A phenylalanine flanked by an acidic loop and a stretch of helical surface marked the site addressed here on ClpS, the bacterial adapter protein of the ATP-dependent Clp protease. The binder was an antibody Fv, and each variant was made from the best design so far, termed the incumbent. Structures and effects on binding alike were computed from a model's assessment of the interface, and none was measured.

Target sequence: MAAETLTLPKKKTDTRPKDDVKKQPPYHVILLNDDDHTFDYVIHMMQTLFGYPREKGYQIALEVHTKGRAIVLTTTKEHAELKRDQIHAFGPDPLLPRSKGSMSAVIEPAE

Starting design: VH: EVQLVESGGGLVQPGGSLRLSCAASGFTSEYDIIVWVRQAPGKGLEWVAFIILYGGNTYYADTMKGRFTISRDNSKNTLYLQMNSLRAEDTAVYYCTRSPATVPQLLVWGQGTLVTVSS VL: DIQMTQSPSSLSASVGDRVTITCSASSSVNNVYWYQQKPGKSPKPWIYRTSSLESGVPSRFSGSGSGTDFTLTISSLQPEDFATYYCQHYYNGKYTFGQGTKVEIK

Predicted structure:
């Protein structure tokens, strides 16, 4: 319900210092288009790094290819950094001899 | 490495039909595209048609639409180009090519098969 | 639809000459792809993404350009460079080739 505003009162029992509960915004992990990688590669990487089923990996590959980029995960900043680094370490595409290295990814705050 | 071999070319009368074959050997991906390109004697390259293997969608150059049809053998790694209502201007060497869907370039080429449309 | 026009249609040059082939698109394109074809043989991928050499292509070849104007250059022509060169573009379900440039060695 878009019109429903659920304002939860601050719990009286939360006695931890406020700096201990401070939260960061979520981050997007964004895969960038690269003609040196096949759909096979993207699907395999999505399965390996994110546990996504084949069809989701295919839709991500298609979106990256057609729109230049796709959000592959939205998560905490630290987790997004790890996943970006894993993408950057995934290596060249063995099906394309011209492929020299990994695809590129960036992270961005979700808001 | 993928290798492609075209076959089925030959001499045919105007108005006739031929079916060309494109057979692949080596490792292939279901996410590849197959593109037919032709070259008339002494002329340049001309796109004919292509198929995206995943999903089976086909695309044709405007001048070929309605006369040429791509099909495939579900049990074999072979693609066909059915050519109907052939005309003298269809005389050419026909190449099949294969590339990953993300690559705008035609990477692997067969040796070509000659189609001659003559009385 | 985008048309690709190559210039010149043919040229003759001496071994050691610098040769430049142009490919002009009817509207702006991101990249072009070049092929070398020798008589009686199928085309070979030669330059991809405008400026990158395929594996095995000699370093005397280079590609450049952006927008509507693209070039293939041979810095020092060799006898084995006798061939016809084609530029190519892909957009929205269509492949488009230039008409080709035949390079002959004097």

Binder residues carry H: or L: for the heavy or light chain, and unprefixed residues, such as that phenylalanine, F39, belong to ClpS. Numbering is sequential along each chain.

## Variant 1: L:R49L

In CDR-L2, L:R49 formed a salt bridge with D36 while lying near the like charge of R98. Its swap to leucine gave a far poorer predicted binder, which could not be placed reliably on the target. Reaching the acidic loop probably mattered more than relieving any repulsion.

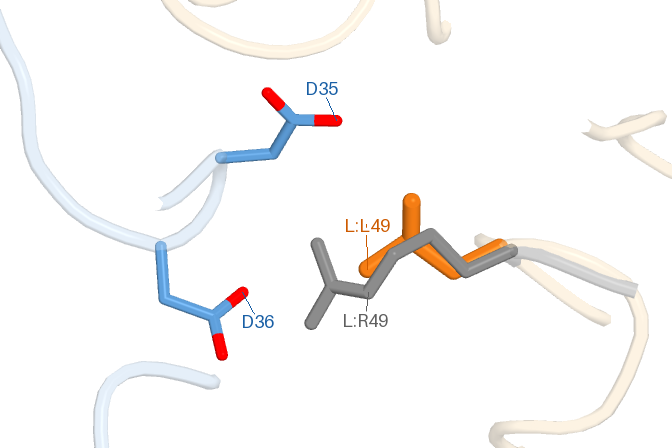
L:R49L laid onto the earlier pose, with the old side chain in gray, the new in orange, and target residues D35 and D36 in blue. The close-ups each come from a single predicted structure, whose polar contacts are dashed; the description keeps to bonds found in a majority of the models.

## Variant 2: L:E54Y

Tyrosine replaced L:E54, the CDR-L2 glutamate paired with R98. The modelled interface deteriorated sharply, and no dependable pose emerged. A neutral ring apparently could not stand in for the carboxylate opposite this arginine.

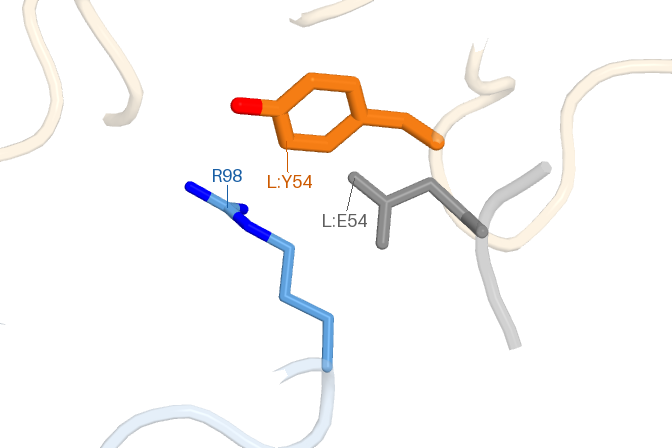
L:E54Y shown with target residue R98.

## Variant 3: H:S29G/H:V103N

Two residues changed together: H:S29 in CDR-H1, hydrogen-bonded to D40, and H:V103 in CDR-H3, which rested against L96. The pair was predicted to be very harmful. With the resulting pose uncertain, the cost could not be divided between removing a hydroxyl and making a hydrophobic residue polar.

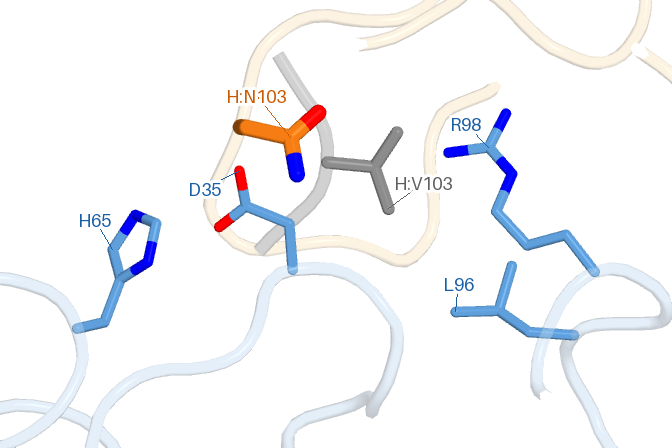
H:V103N laid onto the earlier pose, among D35, H65, L96 and R98.

## Variant 4: L:R49G

Glycine removed the side chain through which L:R49 paired with D36. This was computed to be strongly unfavorable, and the binding geometry was left unresolved. Since leucine and glycine fared alike, the loss of arginine seemed a likelier cause than the shape of its replacement.

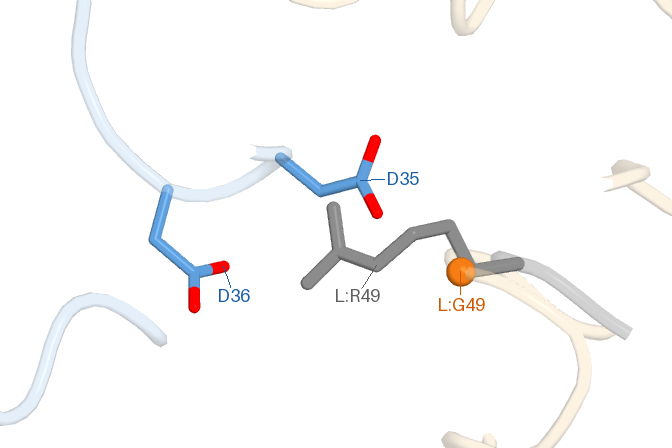
L:R49G beside target residues D35 and D36.

## Variant 5: H:A101L/H:L107F

Both swaps enlarged CDR-H3 residues: H:A101 had only grazed H65, and H:L107 had brushed L96 and R98. The variant was a poorer predicted binder. The leucine lay against F39 and the phenylalanine against L96, plausible contacts that did not explain the decline.

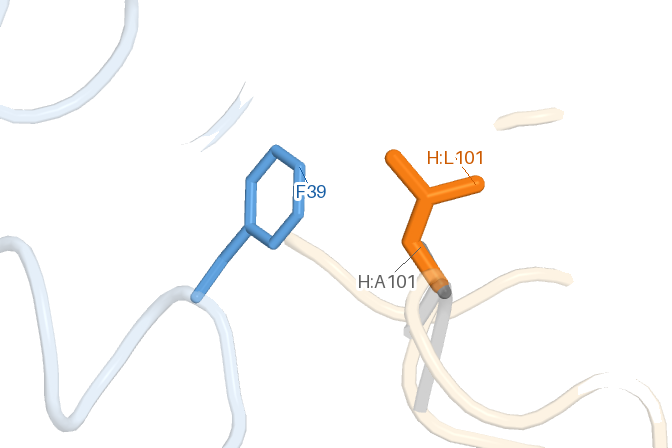
H:A101L beside target residue F39.

## Variant 6: H:P104A

Alanine replaced the CDR-H3 proline that sat against D35. The modelled interface improved, and H:P104A was carried forward.

The alanine made no consistent contact, but its neighbors rearranged. H:P100 gained a backbone-to-backbone hydrogen bond with F39, H:V103 reached T66, and H:T102 left H37, T38 and F39 for D35. Removing the proline ring may have freed the loop to settle differently.

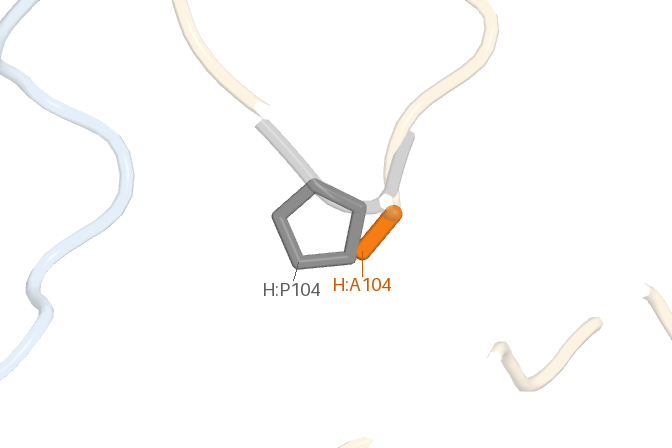
H:P104A, with the old binder laid onto the new pose.

## Variant 7: H:Y31L

H:Y31 in CDR-H1 nestled among F39, D40, I43 and Y58 and hydrogen-bonded to R54. Leucine here was predicted to be very harmful. It kept the same packing partners but lost the hydrogen bond, suggesting that, in this incumbent, aliphatic packing alone could not replace tyrosine.

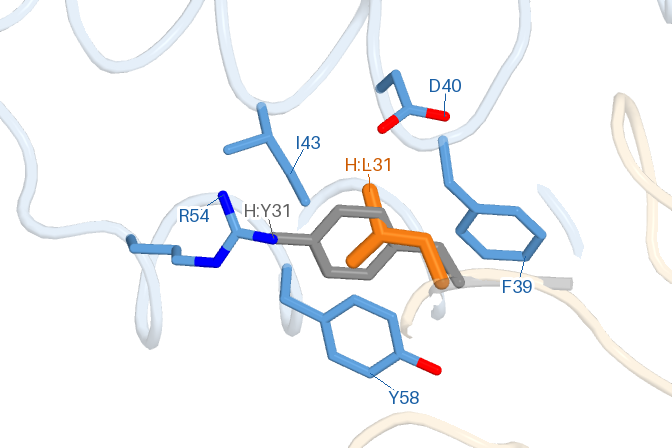
H:Y31L among F39, D40, I43, R54 and Y58.

## Variant 8: H:Y54M/L:R49H

Before these swaps, H:Y54 in CDR-H2 lay against R54 and Y58 and hydrogen-bonded to E55, while L:R49 now bonded to the N33 backbone and touched D34 and D35. A much poorer predicted binder resulted.

In a shifted pose, the methionine backbone hydrogen-bonded to Y58 and the histidine to D36, but CDR-H3 lost contacts with F39, H65 and T66. Neither swap could be blamed separately, although the result matched the earlier replacements of L:R49.

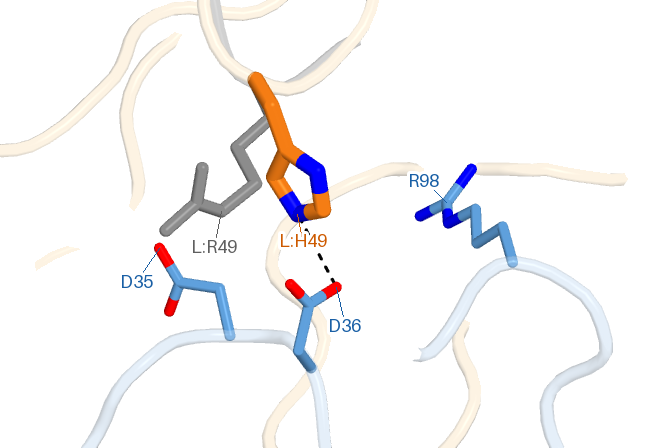
L:R49H near D35, D36 and R98, with the old binder laid onto the new pose.

## Variant 9: H:E30G

The CDR-H1 glutamate that formed a salt bridge with R54 became glycine. The swap was computed to be highly unfavorable. Glycine found no lasting partner, and the pose moved, separating H:V103 from T66. Both the lost charge and added backbone flexibility may have contributed in this setting.

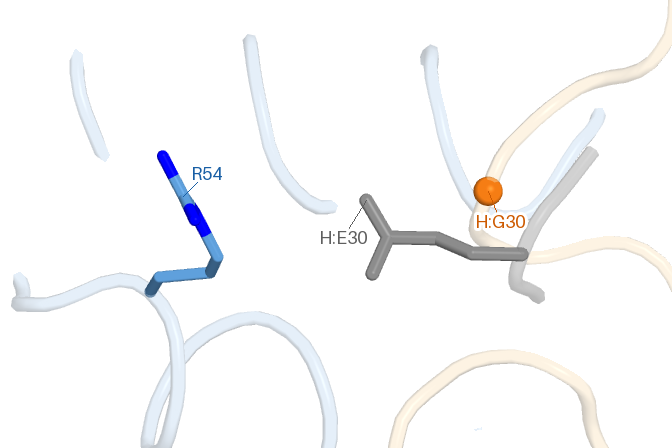
H:E30G shown with target residue R54.

## Variant 10: L:Y90Q

L:Y90 in CDR-L3 leaned on T66. With glutamine in its place, the modelled interface deteriorated greatly. The new side chain merely skimmed H65, and the pose shifted, undoing the three contacts gained with H:P104A. The aromatic ring had probably helped to brace that arrangement.

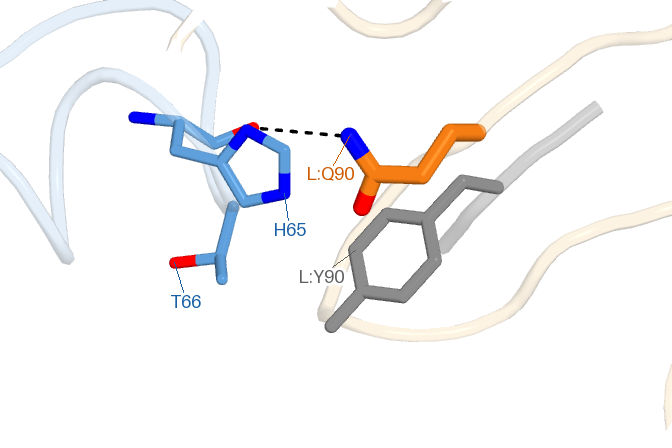
L:Y90Q beside target residues H65 and T66.

## Variant 11: L:Y90F

Phenylalanine removed only the hydroxyl from the same tyrosine at T66. This was predicted to be harmful, though less so than glutamine. The ring contacted H65 and T66, yet the pose again shifted and the same three contacts disappeared. Ring and hydroxyl therefore both appeared to contribute.

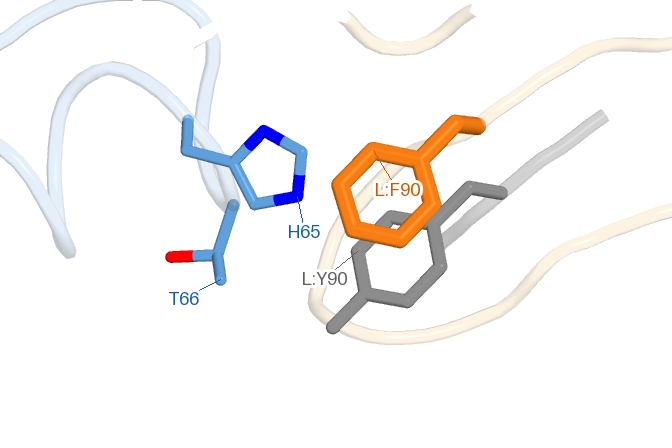
L:Y90F beside target residues H65 and T66.

## Variant 12: L:Y33R

Arginine replaced L:Y33 in CDR-L1, which both touched and hydrogen-bonded to D35. The change was computed to be unfavorable. A salt bridge to D35 did form, but the binder moved, losing the hydrogen bonds from H:S29 to D40 and H:P100 to F39. The charge pair and new CDR-H2 contacts seemingly did not repay those losses.

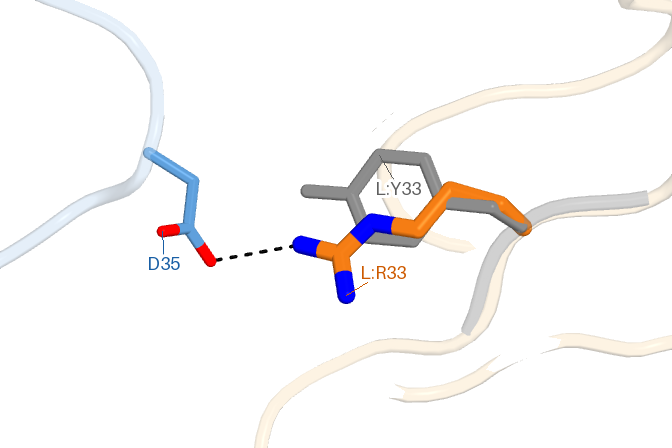
L:Y33R near D35, with the old binder laid onto the new pose.

## Variant 13: H:T102G

H:T102 in CDR-H3 lay against D35 and hydrogen-bonded to it. Swapping it for glycine produced a better predicted binder, which became the incumbent and retained H:P104A.

The glycine formed a backbone-to-backbone hydrogen bond with D36. As the pose shifted, H:I52 met F39, and H:N57 and the H:Y54 backbone bonded to Y58, while H:S29, H:P100 and H:A101 each gave up a hydrogen bond. Glycine's small size and conformational freedom may have let the main chain approach the acidic loop.

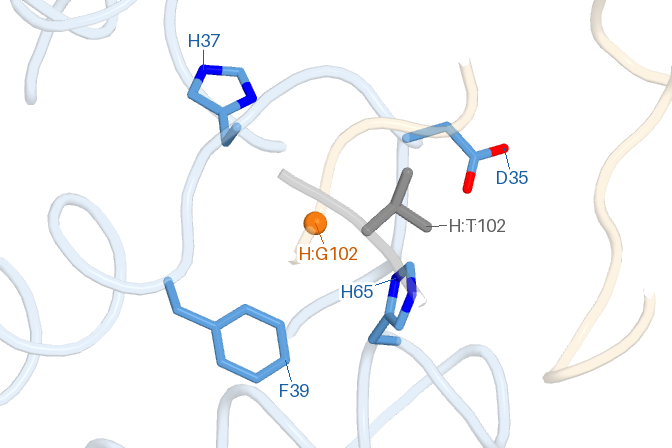
H:T102G among D35, H37, F39 and H65.

## Variant 14: H:Y31S/H:Y59F

Two tyrosines were replaced: H:Y31, still contacting F39, D40, I43, R54 and Y58, and H:Y59 in CDR-H2, which touched T66. Together the swaps were predicted to be harmless but brought no clear gain, so the incumbent stood.

Serine hydrogen-bonded to D40 and phenylalanine contacted L62 and T66, while the H:E30 salt bridge and the H:G102 bond to D36 were lost. The contrast with H:Y31L could have reflected serine's polarity, the second swap or the altered incumbent.

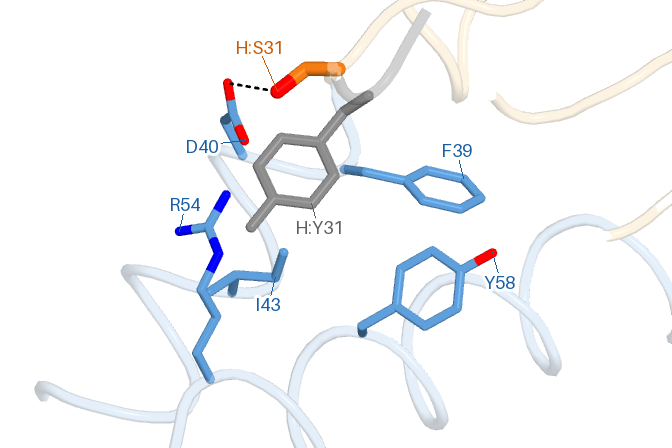
H:Y31S among F39, D40, I43, R54 and Y58.

## Variant 15: H:A101P/H:G102N

These adjacent CDR-H3 residues hydrogen-bonded to the target backbone through their own, H:A101 at F39, against which it also rested, and H:G102 at D36. The modelled interface deteriorated severely after the double swap.

Proline contacted H65 and L96 instead, asparagine bonded to N33 and D35, and H:V103 left L96. Proline lacks an amide hydrogen and asparagine needs more room than glycine, so either might have disrupted the backbone pairing.

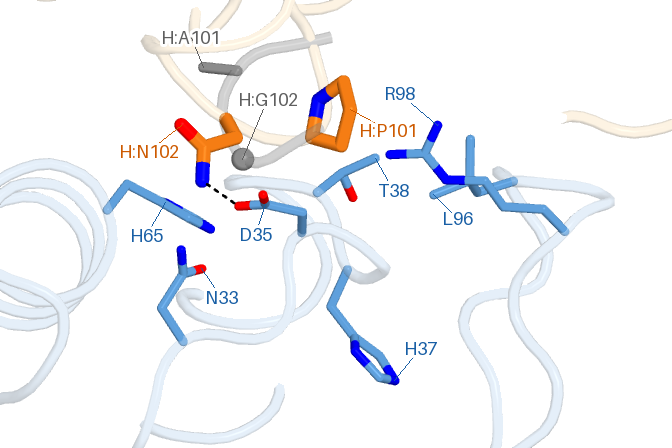
H:A101P/H:G102N with N33, D35, H37, T38, H65, L96 and R98.

## Variant 16: H:I52Y/H:V103L

Larger side chains replaced H:I52 in CDR-H2, which touched F39 and Y58, and H:V103, which touched L96. The combination was computed to be favorable and was kept.

The tyrosine spanned F39, L62, H65 and T66 and hydrogen-bonded to H65. The leucine stayed on L96 and added a backbone bond to H65. H:G55 took over hydrogen bonding to Y58, and the H:G102 bond to D36 lapsed. Fuller coverage around H65 was a likely reason for the gain, though neither swap was tested alone.

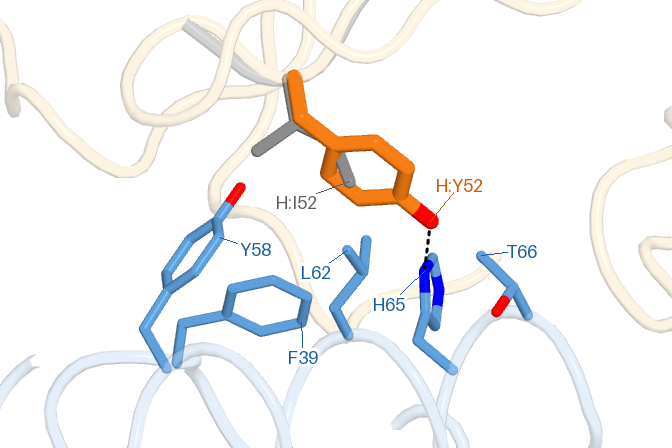
H:I52Y among F39, Y58, L62, H65 and T66.

## The resulting design

The best design carried H:I52Y/H:T102G/H:V103L/H:P104A and an unchanged light chain. It was a far better predicted binder than the start, with a confidently modelled interface.

Final design: VH: EVQLVESGGGLVQPGGSLRLSCAASGFTSEYDIIVWVRQAPGKGLEWVAFIYLYGGNTYYADTMKGRFTISRDNSKNTLYLQMNSLRAEDTAVYYCTRSPAGLAQLLVWGQGTLVTVSS VL: DIQMTQSPSSLSASVGDRVTITCSASSSVNNVYWYQQKPGKSPKPWIYRTSSLESGVPSRFSGSGSGTDFTLTISSLQPEDFATYYCQHYYNGKYTFGQGTKVEIK

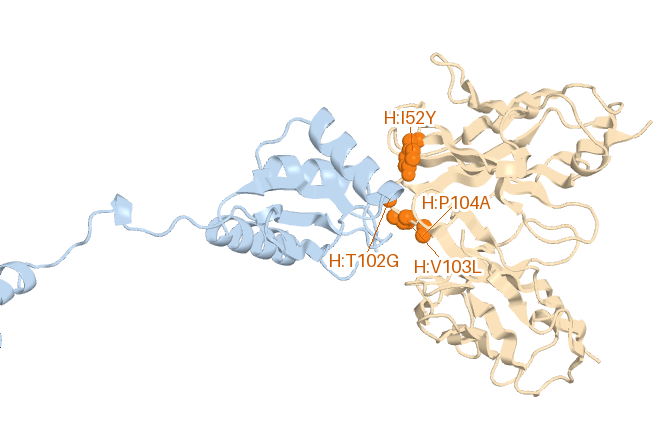
The whole final complex, with ClpS in pale blue, the binder in pale orange, and side chains differing from the start as orange spheres.

The predictions favored tyrosines along the helical surface: H:Y31 and H:Y52 around F39, H:Y54 against R54 and Y58, and L:Y90 hydrogen-bonded to H65. They also favored complementary charges, with L:R49 at the acidic D34–D36 loop, L:E54 opposite R98 and H:E30 opposite R54, although one variant lost both that last salt bridge and H:Y31 without net cost. In CDR-H3 they favored small residues at H:101, H:102 and H:104, which probably let the backbone reach F39, and a hydrophobic side chain at H:103 against L96. They argued against stripping out those charges, replacing the tyrosines at L:33 and L:90, or putting bulk or proline at the three small CDR-H3 positions, with the caution that H:52, H:54, H:101 and H:103 were only ever changed in pairs of swaps.